The binder, an antibody Fv, covered a surface formed by several strands, their connecting loops and a neighbouring helix on a Tat pathway signal sequence domain protein from Veillonellaceae. All structures and binding outcomes here were computed, and none was measured experimentally.

Target sequence: MKKLLTALGAAAVIATMTMPVSAEKLWKYSETVTIDLAEARYKPTTDGHDILEFVAVEQLPDGTCTYTYVYDRTAGTIQVKEMEKTTKKLHYKSNFSATSVNSTNPVIRERAQMAEAVYQRKVHKK

Starting binder: VH: QVQLQESGPGLVKPSQTLSLTCSFSGFSLSTSGSSVGWIRQPSGKGLEWLAHIFSSGSKYYNPSLKSRLTISKDTSKNQVSLKITSVTAADTAVYFCARAYGDFGFLDSWGQGTLVTVSS VL: DIQMTQSTSSLSASVGDRVTITCRASQSVDFFLNWYQQKPGKAVKLLIYWAFFLYSGVPSRFSGSGSGTDYTLTISSLQQEDFATYFCQQYAGVPWTFGQGTKLEIK

Binder residues are marked HC (heavy chain) or LC (light chain), and unmarked residues belong to the target. Numbering is sequential along each chain. Initially, HC CDR3 lay over L60 and P61, HC CDR2 and LC CDR3 met the helix around P106, and LC CDR2 reached L90 and Y92. Each candidate was made from and compared with the reference, the best design up to that point.

## Candidate 1

The substitution was F to W at HC position 104, where phenylalanine rested against L60, C65, Y67 and M83. Predicted affinity was essentially unchanged, and the reference stayed. Tryptophan kept L60 and M83 and hydrogen-bonded to E58 and Y67, but lost C65, so gains and losses may have cancelled.

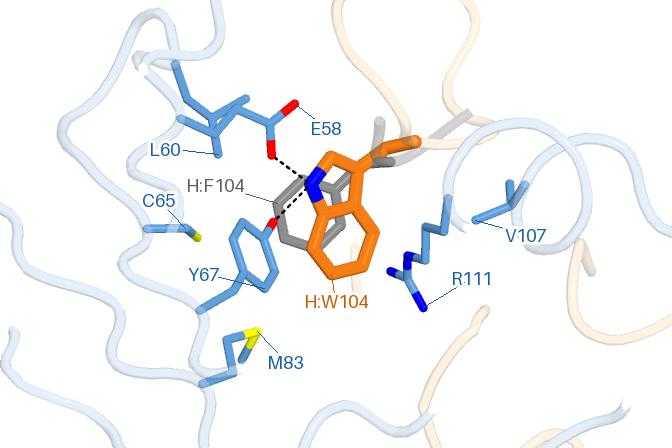
F to W at HC position 104, with the old side chain gray, the new one orange, and target residues including E58, Y67 and M83 blue. Dashes in these pictures mark polar contacts in a single prediction; only those that persist from model to model count as bonds in the text.

## Candidate 2

S to G at HC position 32 replaced a serine that touched Y29 and made a backbone hydrogen bond to S30. This was predicted to improve binding and was carried forward. Glycine bonded backbone to backbone with E31, which HC T31 also engaged. In this setting, added flexibility may have let the loop settle against E31.

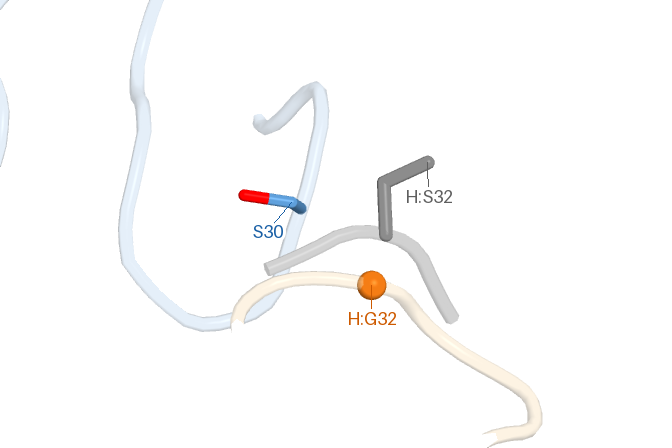
S to G at HC position 32 near S30, with the old binder laid onto the new pose.

## Candidate 3

Next came D to P at LC position 30, where aspartate only grazed F96. The candidate was a comparable predicted binder and was not kept. Proline made no persistent contact, suggesting that this peripheral position contributed little.

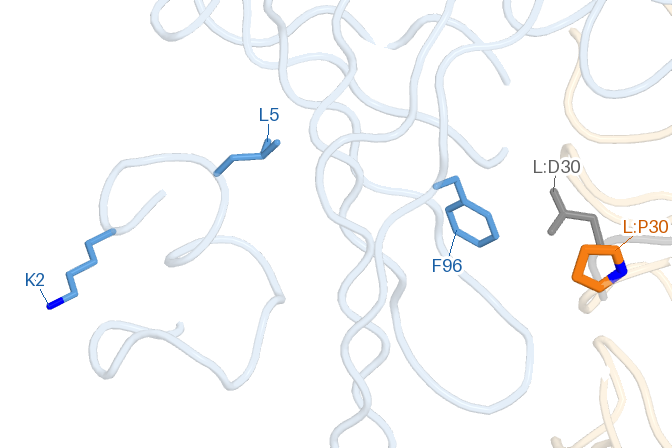
D to P at LC position 30, shown with K2, L5 and F96.

## Candidate 4

G to S at HC position 32 was paired with F to A at LC position 31. The glycine had bonded to the E31 backbone, while the phenylalanine had no stable partner. Predicted affinity was lower, so the reference stood. Serine merely brushed S30 and E31, alanine stayed clear, and HC Y101 lost Q59. Looser HC contacts may have been responsible, though the substitutions were not separated.

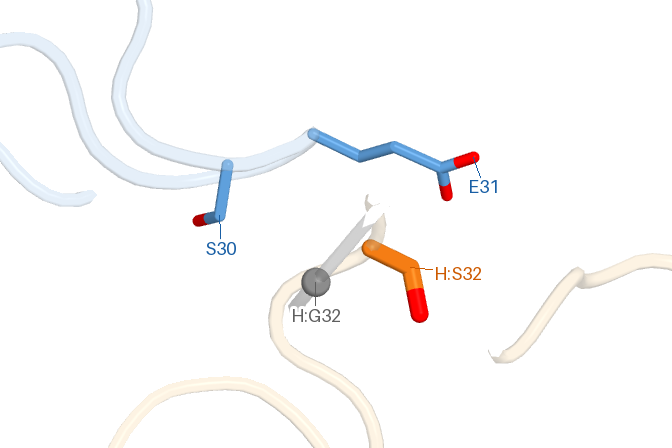
G to S at HC position 32 beside S30 and E31.

## Candidate 5

This candidate combined F to Y at LC position 32 and W to S at LC position 96, whose rings had lain against V107 and P106, respectively. The pair was predicted to diminish binding and was dropped. Tyrosine hydrogen-bonded to R111, but serine made no lasting contact. The polar gain perhaps failed to repay lost hydrophobic cover on the helix.

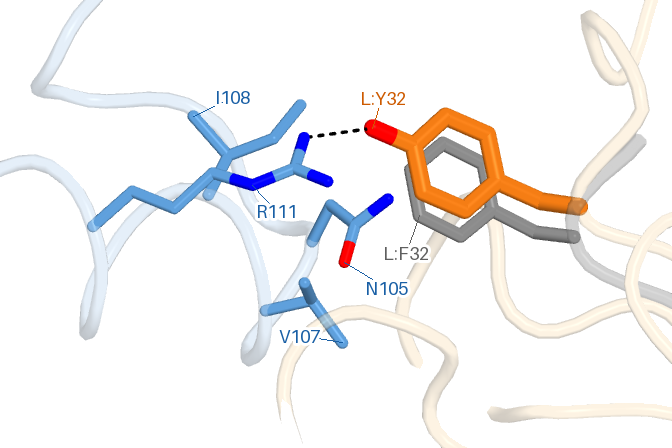
F to Y at LC position 32 near N105, V107, I108 and R111.

## Candidate 6

G to S at HC position 33 accompanied Y to E at HC position 60. The glycine had skimmed S30, E31 and T32, and the tyrosine had leaned on P106 and R109. The result was expected to be a much weaker binder and was discarded. Its placement on the target was too uncertain for contacts to explain why.

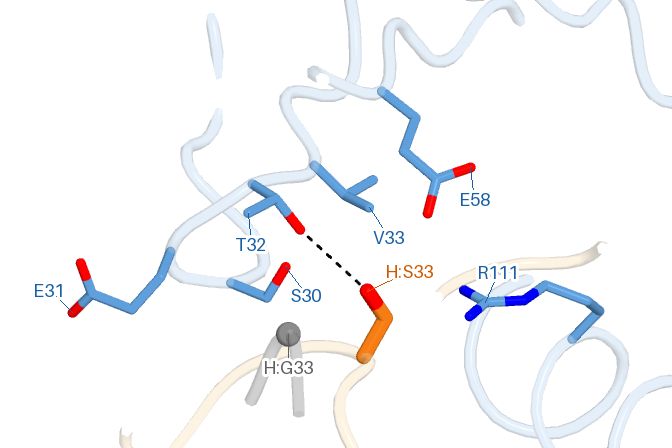
G to S at HC position 33, shown with S30, E31, T32 and V33.

## Candidate 7

Y to V at HC position 60 changed only the residue lying against P106 and R109. Predicted affinity was far lower, and tyrosine was retained. Valine reached P106 but not R109, while HC F104 and LC F32 both lost V107. Although HC D103 gained contacts, a short, branched side chain apparently could not replace the ring along the helix.

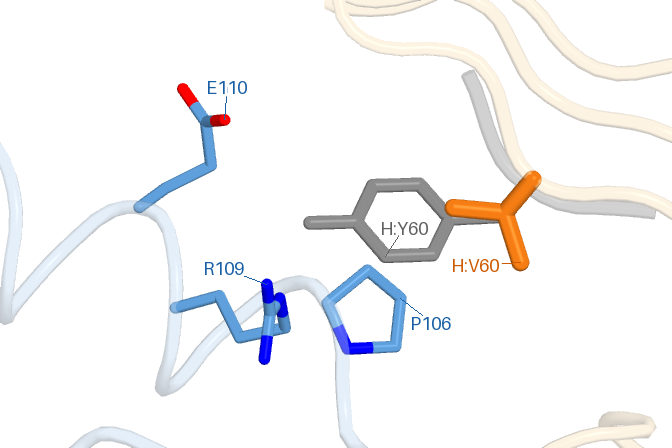
Y to V at HC position 60 beside P106, R109 and E110.

## Candidate 8

The substitutions were D to F at HC position 103 and F to W at LC position 32. The aspartate had sat near the similarly negative E58, and the LC phenylalanine had touched V107. Together they were predicted to boost binding greatly, giving a new reference.

HC F103 nestled among Y29, V33, E110, R111 and M114, with backbone hydrogen bonds to E58 and R111. LC W32 spread across N105, V107 and I108. Relief of charge repulsion and broader packing probably both helped, though this candidate could not apportion the gain.

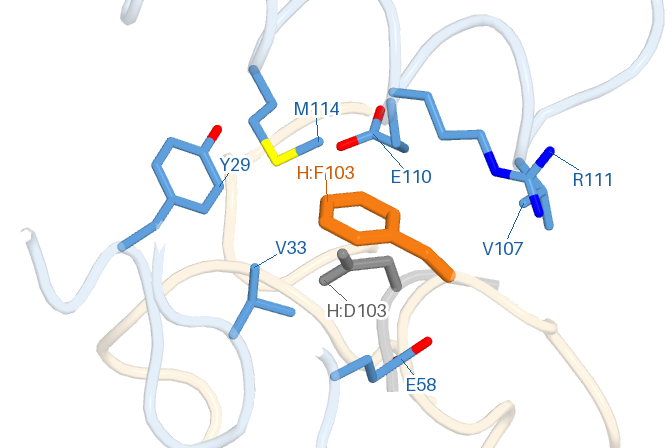
D to F at HC position 103 among Y29, V33, E58, R111 and M114.

## Candidate 9

The HC received S to K at position 56, S to D at position 58 and F to V at position 103. Both serines had hydrogen-bonded to E110, the latter also to Q113, and the phenylalanine had filled the space by V33 and M114. This was a far poorer predicted binder and was set aside. Lysine touched Y29 instead of E110, aspartate kept Q113 but brought negative charge near E110, and valine packed only against Y67 and R111. Lost hydrogen bonds, repulsion and reduced packing could each have contributed.

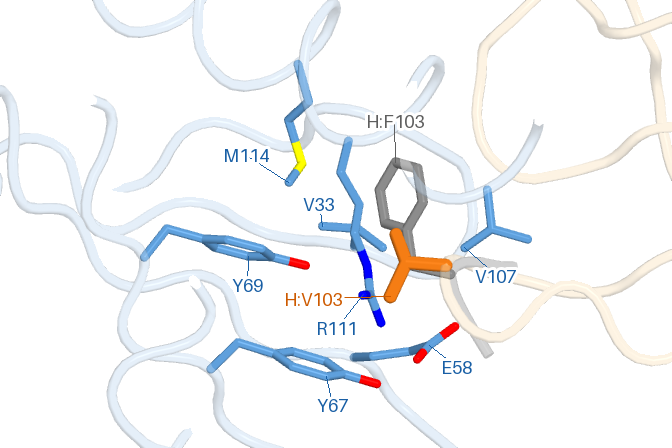
F to V at HC position 103, shown with V33, Y67, R111 and M114.

## Candidate 10

F to N at HC position 103 alone replaced the ring contacting Y29, V33, E110, R111 and M114. It was predicted to impair binding, so phenylalanine stayed. Asparagine preserved the backbone hydrogen bonds, touched Y67 and bonded to Y69, but gave up the ring's packing. This suggested that hydrophobic bulk mattered here beyond simply removing a negative charge.

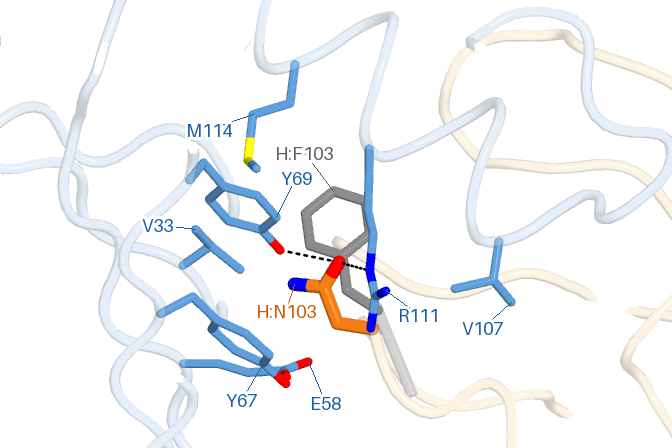
F to N at HC position 103, shown with V33, Y67, Y69 and M114.

## Candidate 11

The HC substitutions were T to S at position 31, G to S at position 32 and K to T at position 59. The threonine had contacted S30 and the E31 backbone, the glycine had bonded to S30, and the lysine had no regular partner. Predicted affinity was about the same, leaving the reference in place. HC S31 bonded to E31, HC S32 kept the backbone bond to S30, and HC T59 remained unengaged. Any advantage of glycine at HC position 32 thus seemed to depend on its surroundings.

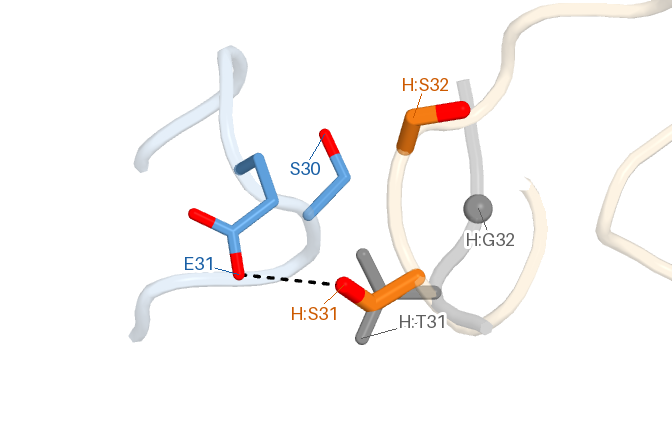
T to S at HC position 31 and G to S at HC position 32 beside S30 and E31.

## Candidate 12

G to L at HC position 105 and F to M at HC position 106 were joined by G to S at LC position 93. The HC glycine had hardly reached V107, the phenylalanine had rested on L60, and the LC glycine had grazed T104 and N105. The candidate was expected to be a stronger binder and became the reference. Leucine packed against V107 and serine hydrogen-bonded to T104, while methionine only brushed L60 and P61. The added contacts plausibly outweighed the loosened one, but no substitution was tested alone.

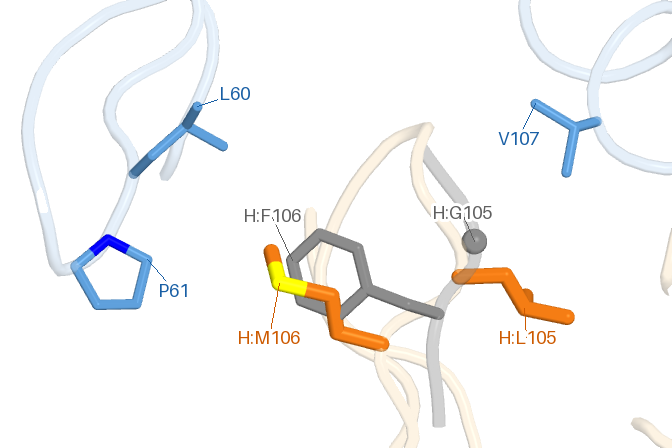
G to L at HC position 105 and F to M at HC position 106 near L60, P61 and V107.

## Candidate 13

Y to R at LC position 49 altered a framework tyrosine that hydrogen-bonded to D62 and K85 and lay against the latter. The substitution was predicted to impair binding severely and was not adopted. Arginine formed a salt bridge with D62 but placed positive charge beside K85. A neutral hydroxyl probably suited this pair of opposite charges better.

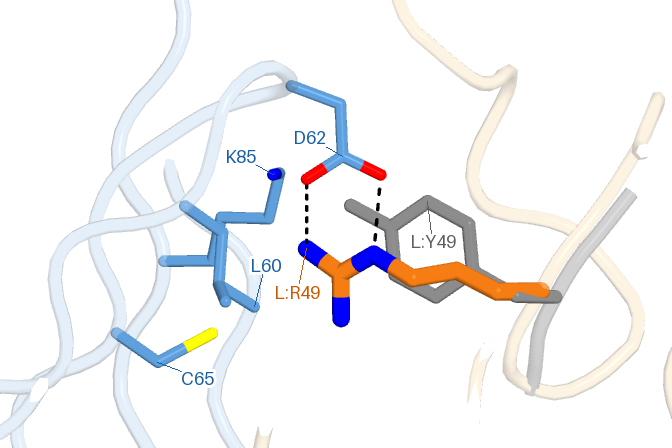
Y to R at LC position 49 beside L60, D62 and K85.

## Candidate 14

Y to I at HC position 60 came with F to K at HC position 104. The tyrosine had covered P106 and R109, and the phenylalanine L60, C65 and M83. Predicted affinity was much lower, and neither was kept. Isoleucine lost R109, as valine had. Lysine bonded to Y67 and touched M83 but left L60 and C65. Reduced helix coverage and a charge in a hydrophobic patch were both plausible causes.

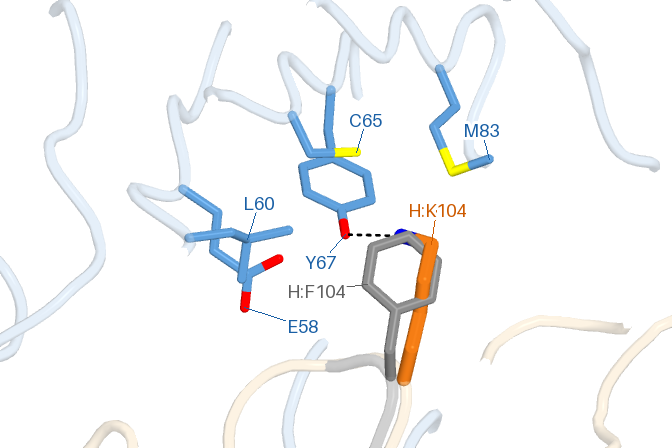
F to K at HC position 104 among L60, C65, Y67 and M83.

## The best design and the target's preferences

Candidate 12 was best overall, a far better predicted binder than the start, with a confidently modelled interface. It carried the new residues HC G32, HC F103, HC L105, HC M106, LC W32 and LC S93.

Final binder: VH: QVQLQESGPGLVKPSQTLSLTCSFSGFSLSTGGSSVGWIRQPSGKGLEWLAHIFSSGSKYYNPSLKSRLTISKDTSKNQVSLKITSVTAADTAVYFCARAYGFFLMLDSWGQGTLVTVSS VL: DIQMTQSTSSLSASVGDRVTITCRASQSVDFWLNWYQQKPGKAVKLLIYWAFFLYSGVPSRFSGSGSGTDYTLTISSLQQEDFATYFCQQYASVPWTFGQGTKLEIK

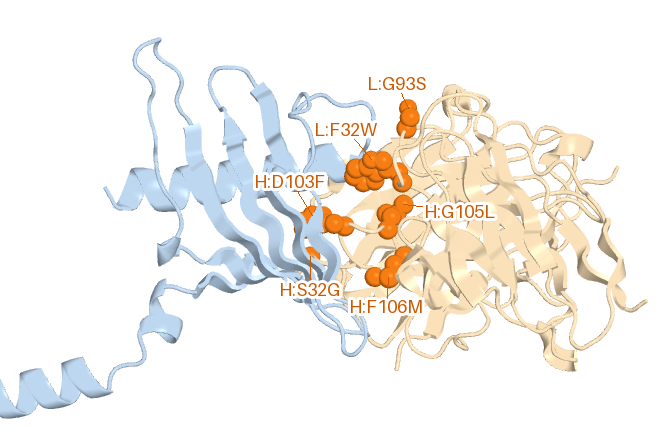
The whole final complex, with the target pale blue, the binder pale orange and side chains that differ from the start as orange spheres.

The predictions favored aromatic cover along the helix, most clearly HC Y60 over P106 and R109, and HC F103 between V33, R111 and M114. LC W32 and HC L105 on V107, LC W96 on P106 and LC S93 bonding to T104 were supported only by combined substitutions. Elsewhere, the favored design offered neutral hydroxyls to charged and polar residues: LC Y49 to D62 and K85, and HC S56 and HC S58 to E110 and Q113. HC position 104 accepted either F or W over L60 and M83.

The predictions argued against short branched residues at HC position 60, a small polar residue at HC position 103 and positive charge beside K85. Less directly, they discouraged acidic side chains near E58 or E110, and lysine at HC position 104.